# Mutating a minibinder against the flagellar secretion chaperone FliS

The target was FliS from Alphaproteobacteria: MSNGEKLDSLFLVDNKEATVGAINNIKKIIKLTLDQIEQLKSEKVHNSKSIELCQNTIKNLYMLINTIDKERNTTISKDLDYLYKHCLFAVVRVRDHKDFDFLDGCIQILSDITEGWDRVGSAVKKAPAFG

The starting binder, and first lead, had 66 residues: MREEELREILEEAEEMMEAGDLSPSERQQILFFVALRIANLFFPDYFPFVRRRVRFDYPDYFEALA

This is the structural model for those sequences.
Amino acid sequence: MSNGEKLDSLFLVDNKEATVGAINNIKKIIKLTLDQIEQLKSEKVHNSKSIELCQNTIKNLYMLINTIDKERNTTISKDLDYLYKHCLFAVVRVRDHKDFDFLDGCIQILSDITEGWDRVGSAVKKAPAFG
Amino acid sequence: MREEELREILEEAEEMMEAGDLSPSERQQILFFVALRIANLFFPDYFPFVRRRVRFDYPDYFEALA
Repeated sequence: MSNGEKLDSLFLVDNKEATVGAINNIKKIIKLTLDQIEQLKSEKVHNSKSIELCQNTIKNLYMLINTIDKERNTTISKDLDYLYKHCLFAVVRVRDHKDFDFLDGCIQILSDITEGWDRVGSAVKKAPAFG
Repeated sequence: MREEELREILEEAEEMMEAGDLSPSERQQILFFVALRIANLFFPDYFPFVRRRVRFDYPDYFEALA
């Protein structure tokens, strides 16, 4: 009887689905951040409302940075941390210096990161069944 | 093999999650780490490539922010 083997296989599938869910959560935070940055770029104003939008955007960027495990760093963890912090700097430039010039670069970075997570999620979904 | 390495990553994640009473946020953090390991397994050059495309007229600003 292979009931124990079936339970082990179901547990691995559950972890696979949970991992895809985590990737989707990261992508949702990135989408929110992108929407906020697009609004900052399109309105191009500096008032109490746009400063609040910057603060909310910064909060989302810190959430993304905090998805990176600082104790279990990998090489790509450092690259991803760098990329999120670059976007953080771009939004701080808007908030503190009325400087909107870095937002296009930030939009490109976050779009590229989203594509990267899309590829990872697809690879996890397409992986053959584990025996 | 990529399949065996992926299996090992998922098995290690299971062991980490079974090790104790974990909060939902601790479980989520483990899954974020697992996702990064899988990214490194299948696409080790992708995020480094994105980083290289960042314009370098900012290294001082970036380090000061970090």

The site was largely helical. The binder's helix 1 touched both ends of FliS, around target Phe11 and Phe130. Helix 2 lay along a hydrophobic surface that included target Ile23, Trp117 and Val120. Helix 3 covered target Ile76, Leu80 and Leu83, between the target's acidic Asp79 and Asp112, and helix 4 reached target Phe89.

All structures and binding effects described here were computed, not measured. Residues belong to the binder unless assigned to the target.

## 1. F33Y/V34I/L36K/F47V

Versus the current lead, this variant was predicted to be a far weaker binder. It could not be placed reliably on FliS. In the lead, Leu36 touched target Trp117, and Phe47 nestled among target Ile76, Leu80, Ile113 and Trp117. Adding a charge and removing a ring probably suited this hydrophobic patch poorly, though no mutation was tested alone.

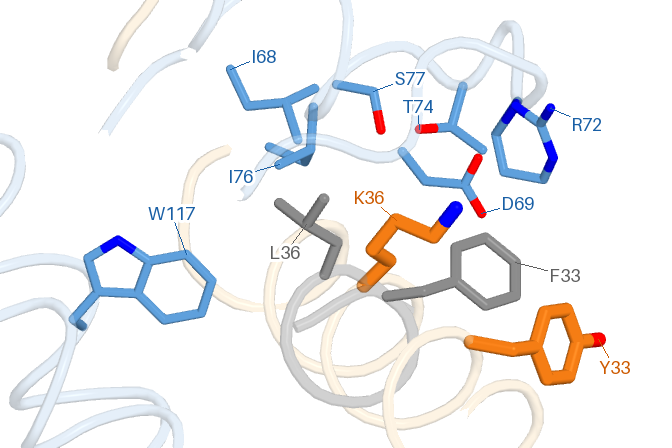
L36K and F33Y near target Asp69, Arg72 and Trp117, with old side chains gray, new ones orange and target residues blue. Each close-up shows one of several predicted models, with close polar atoms joined by dashes; the description keeps to bonds found in a majority of the models.

## 2. L6I/F43V

In this variant, the modelled interaction was greatly weakened. Ile6 kept the contact with target Phe130. The loop residue Phe43 had spanned target Arg119, Val120 and Ala123, whereas valine reached only the arginine. That lost coverage was a plausible cause, although Arg7 and Pro48 also lost some packing.

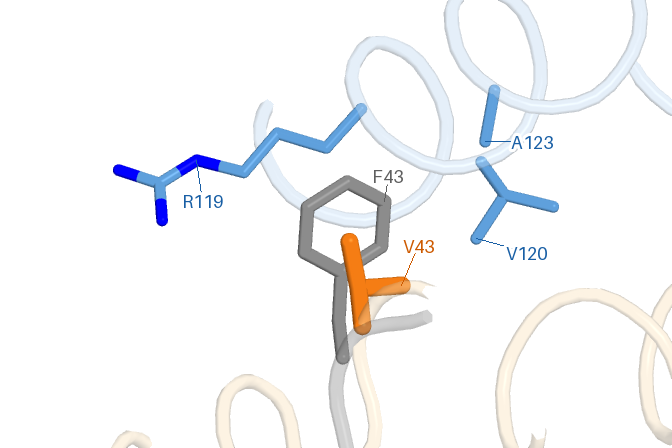
F43V beside target Arg119, Val120 and Ala123.

## 3. N40E/Y61A

This variant and the current lead were predicted to bind about equally. In helix 2, Glu40 still touched target Ile76 and added hydrogen bonding to target Thr75. In helix 4, Ala61 gave up most of the tyrosine's contact with target Phe89. The effects may have cancelled, or both been small, and the lead stayed unchanged.

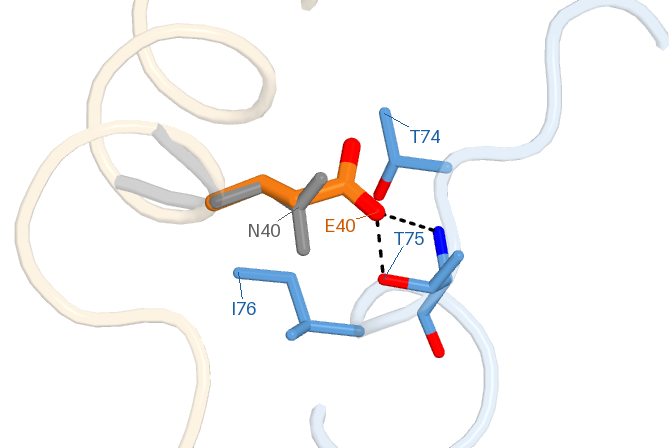
N40E beside target Thr74, Thr75 and Ile76.

## 4. Q29R/F32L/V50L/R51M

Against the current lead, this variant lost heavily on predicted binding. Arg29 and Leu32 touched more of FliS than their predecessors, and Leu50 kept valine's partners. However, Met51 could not form arginine's salt bridge to target Asp79, and position 29 lost its hydrogen bond to the target Thr67 backbone. The binder also shifted. Broader contact apparently did not compensate.

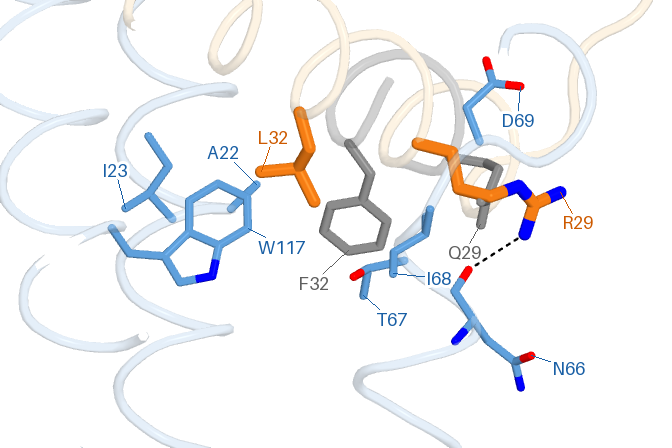
F32L and Q29R near target Ala22, Ile23, Asn66 and Thr67.

## 5. F32Y/A66Q

With F32Y/A66Q in place, predicted binding rose. In helix 2, Tyr32 preserved the ring's contacts with target Ala22, Ile26 and Thr67 and added a hydrogen bond to target Asn25. At the C terminus, where alanine had only grazed target Lys85, Gln66 rested against it and hydrogen-bonded to target Tyr62. Either mutation could have helped, since each added a polar bond without sacrificing packing. This variant became the lead.

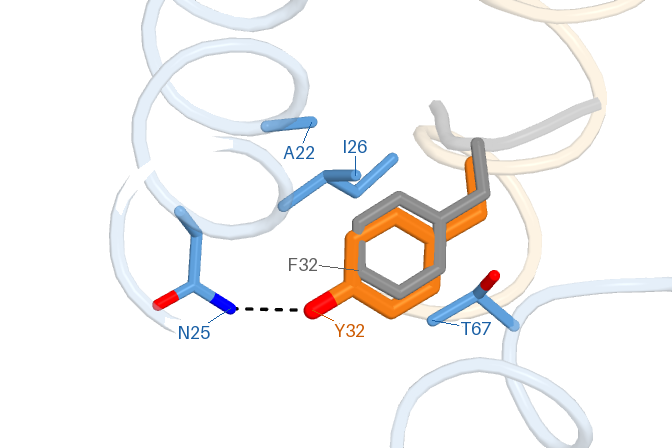
F32Y among target Ala22, Asn25, Ile26 and Thr67.

## 6. E14Q/Y46H

Versus the current lead, this variant was computed to be much the weaker binder. Gln14 still touched target Phe11 but lacked glutamate's charge. In helix 3, Tyr46 had lain against target Asp112, Gly116 and Arg119, bonding to the aspartate's backbone. His46 instead met target Thr75 and Asp79. Either this relocation or the lost charge might have been responsible.

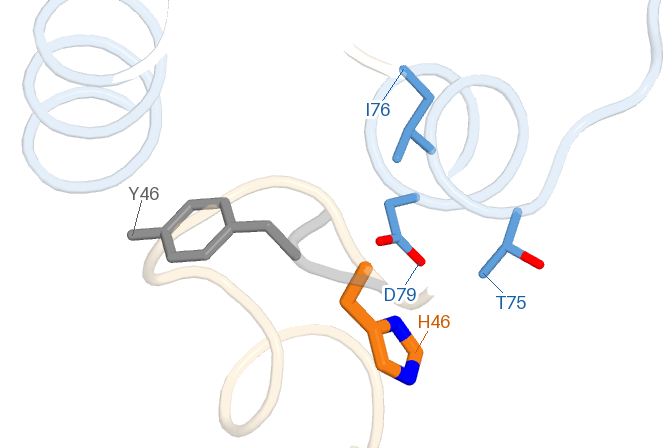
Y46H near target Thr75, Ile76 and Asp79, with the old binder laid onto the new pose.

## 7. E3Q/Y46H/D57N/E63A

In this variant, the predicted interaction was roughly preserved. This time His46 stayed at the tyrosine's site, hydrogen-bonding to target Arg119 and the backbone of target Asp112 and Gly116. Gln3 still touched target Pro128. Asp57's hydrogen bond to target Tyr82 and Glu63's salt bridge to target Lys85 disappeared, perhaps offsetting any gain. The lead was retained.

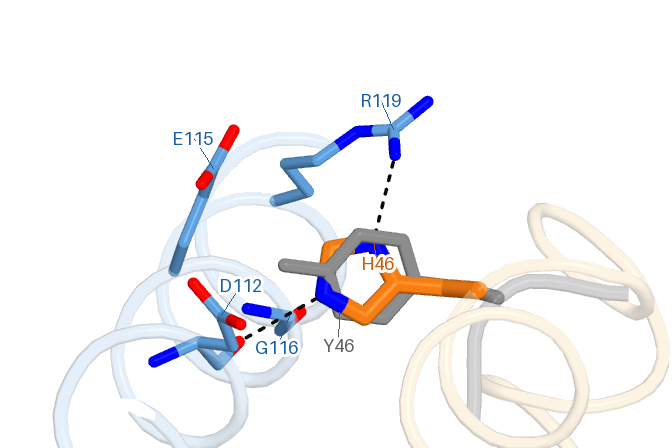
Y46H among target Asp112, Glu115, Gly116 and Arg119.

## 8. M17F/Y46H/V50I/Y61A

This variant was predicted to bind tighter than the current lead. In helix 1, Phe17 reached target Asn15, where methionine had made no lasting contact, and nearby Glu14 gained a hydrogen bond to the same asparagine. His46 repeated the bonding seen in variant 7. Ile50, one carbon larger than valine, kept target Leu83 and Asp112 and also reached target Ile113. Ala61 settled against target Phe89 and Phe102, whereas Tyr61 had no stable partner in the lead.

A closer fit in several places may have added up. All four mutations were carried forward, joining F32Y/A66Q.

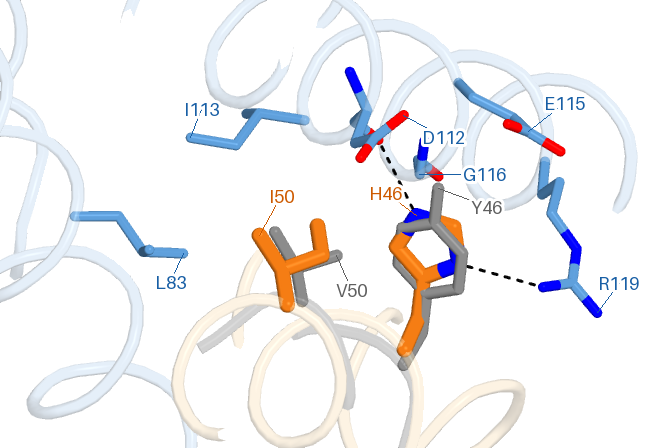
Y46H and V50I near target Leu83, Asp112, Ile113 and Arg119.

## 9. A35R/F62Y

Against the current lead, A35R/F62Y lost by a wide margin on computed binding. No dependable complex emerged. Ala35 had sat against target Ile23 and Trp117, a hydrophobic spot that probably could not accommodate a long, charged arginine. A cost from changing Phe62, which had touched target Tyr82, could not be excluded.

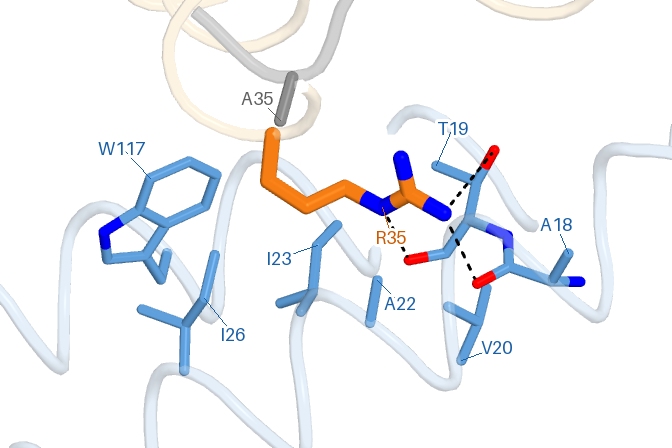
A35R near target Thr19, Ile23 and Trp117.

## 10. F17Y/F33E/A35L/R51M

With these mutations in place, predicted binding fell sharply. The binder's placement was uncertain, leaving only the old contacts as clues. F33E put an acid where a ring had touched target Asp69 and Arg72, A35L enlarged a closely packed residue, and R51M again removed the bridge to target Asp79. Any of these could have hurt.

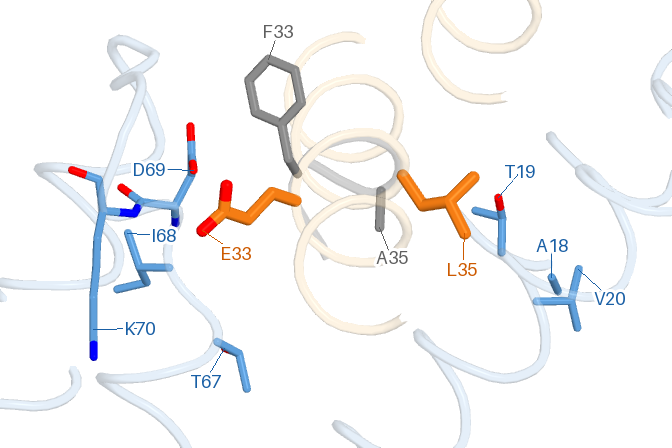
A35L and F33E near target Thr19, Thr67 and Asp69, with the variant laid onto the earlier design's pose.

## 11. E14Q/L31A

Versus the current lead, this variant was expected to be the weaker binder. Gln14 stayed against target Phe11 but lost the hydrogen bond to target Asn15, and Glu11 slipped off the target's Phe11 ring. Ala31 still touched target Ala18, with less hydrophobic surface to offer than leucine. Together with variant 6, this suggested a preference for Glu14, without isolating it.

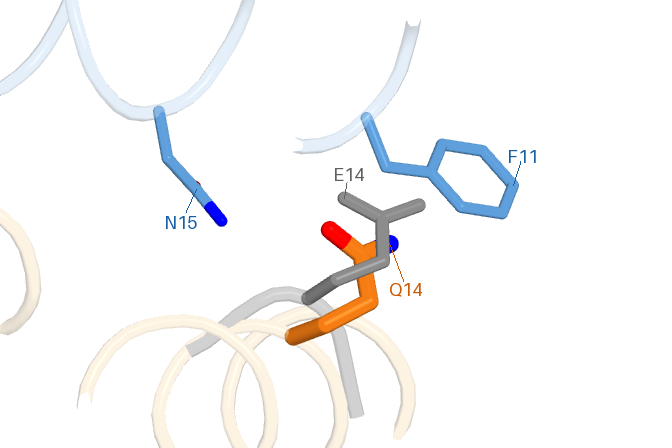
E14Q beside target Phe11 and Asn15.

## 12. F42G/P48E/R53M/L65Y

In this variant, the computed interaction was severely weakened. No trustworthy binding geometry was found. Glycine removed Phe42's ring from target Ala123 and may have loosened helix 2. P48E introduced negative charge near target Asp79, while R53M removed the positive partner of target Asp112, both plausibly poor matches for this acidic surface.

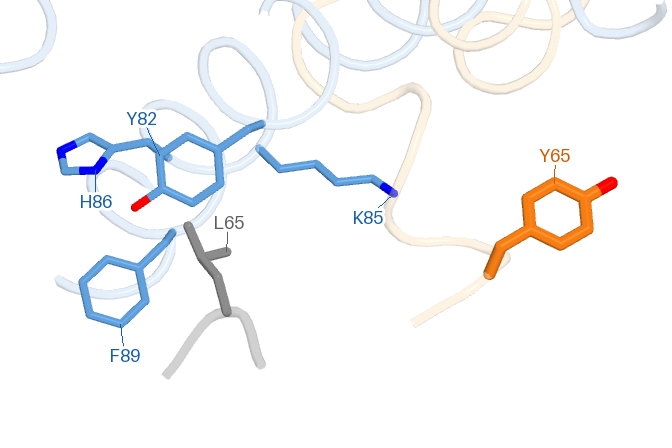
L65Y near target Tyr82, Lys85, His86 and Phe89, with the variant laid onto the earlier design's pose.

## 13. Y32R/L36I/R53Y/A61I

This variant was predicted to bind far more weakly than the current lead. Its position on FliS was unresolved. It gave up Tyr32, which had combined ring packing with a bond to target Asn25, and Arg53's bridge to target Asp112. The branched isoleucines may also have fitted poorly against target Trp117 and Phe89.

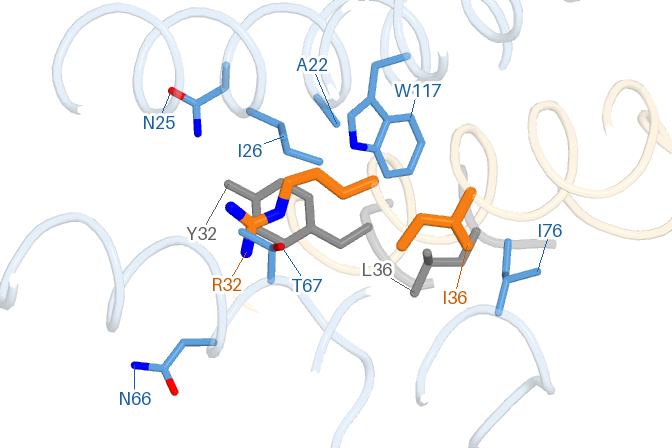
L36I and Y32R near target Asn25, Ile26, Ile76 and Trp117, with the variant laid onto the earlier design's pose.

## 14. E3D/F17Y/P48I/R51Y

Against the current lead, this variant fell far behind on modelled binding. It yielded no convincing complex. Pro48 had touched target Ile76 and Asp79, while Arg51 lay along target Tyr82 and Leu83 and paired with that aspartate. Tyrosine could not supply the charge, a possible cause shared with variants 4 and 10.

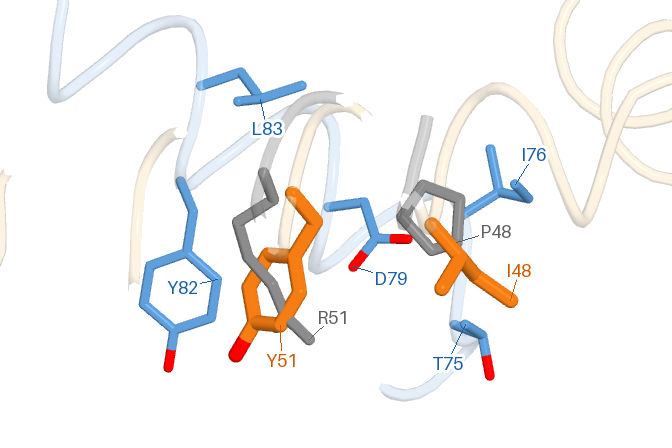
R51Y and P48I near target Ile76, Asp79, Tyr82 and Leu83.

## 15. P48A/R53E

With P48A/R53E in place, predicted binding dropped steeply. Ala48 lost target Ile76 and only brushed target Asp79. Glu53 broke the salt bridge with target Asp112 and found no lasting partner, as might be expected between like charges. His46 also lost its bond to target Arg119, and Leu65 lost packing. The charge reversal was the likelier cause, though it was not tested alone.

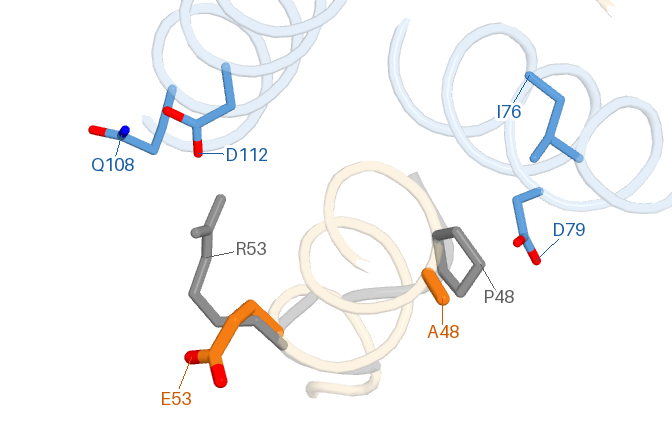
P48A and R53E near target Ile76, Asp79, Gln108 and Asp112.

## 16. P48R/V54T

Versus the current lead, this variant was predicted to be about as good a binder. Arg48 traded proline's contact with target Ile76 for a salt bridge to target Asp79. Thr54, similar in shape to valine, kept target Leu83, His86 and Ile109 and added target Tyr82. Proline therefore seemed replaceable here, but the lead stayed unchanged.

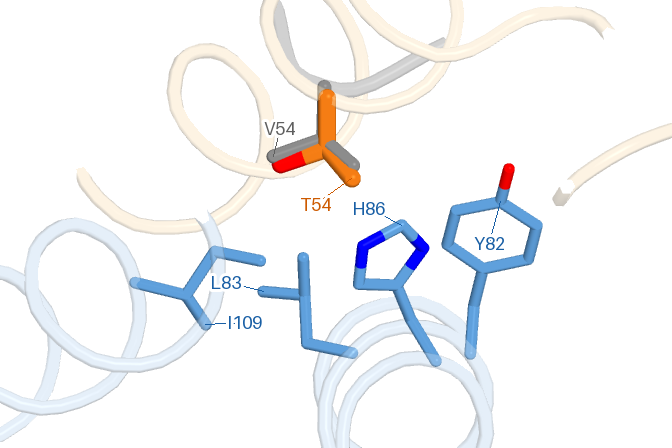
V54T among target Tyr82, Leu83, His86 and Ile109.

## 17. E14D/L65F

In this variant, the predicted interaction was greatly weakened. The complex could not be modelled with confidence. Aspartate may have been too short to reach Glu14's partners, target Phe11 and Asn15. Alternatively, phenylalanine may have been too bulky for Leu65's place against target Tyr82, Lys85 and His86.

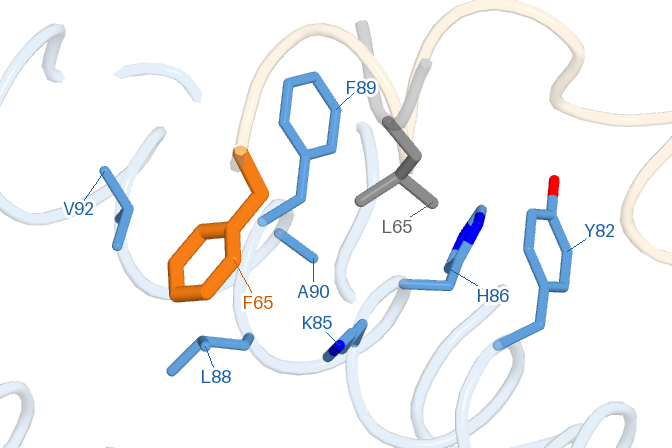
L65F near target Tyr82, Lys85, His86 and Phe89, with the variant laid onto the earlier design's pose.

## The final design and what FliS wanted

Variant 8 was the best design overall. It carried M17F/F32Y/Y46H/V50I/Y61A/A66Q, had a confidently modelled interface, and was predicted to bind better than the starting binder.

Its sequence was: MREEELREILEEAEEMFEAGDLSPSERQQILYFVALRIANLFFPDHFPFIRRRVRFDYPDAFEALQ

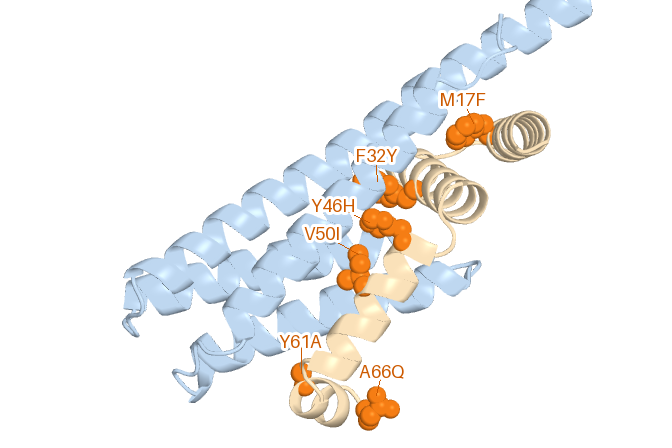
The whole final complex, with the target pale blue, the binder pale orange and side chains that differ from the start as orange spheres.

Because mutations always came in groups, preferences at single positions remained inferences. The predictions favored a hydrophobic center on helices 2 and 3: small Ala35, Leu36 and aromatic Phe47 around target Trp117, Phe43 over target Val120, and Ile50 reaching target Ile113. Beside it they favored positive charges, with Arg51 and Arg53 paired to target Asp79 and Asp112.

Around this center, they favored side chains that both packed and hydrogen-bonded: Glu14, Tyr32, Gln66, and His46 when it faced target Arg119. The best design also placed a ring at position 17 against target Asn15 and a small residue at position 61 against target Phe89.

The changes to avoid, by these predictions, were bulk at position 35, charge at 35 or 36, smaller side chains at 43 or 47, replacement of Glu14 or Leu65, and loss of either arginine facing the target's aspartates.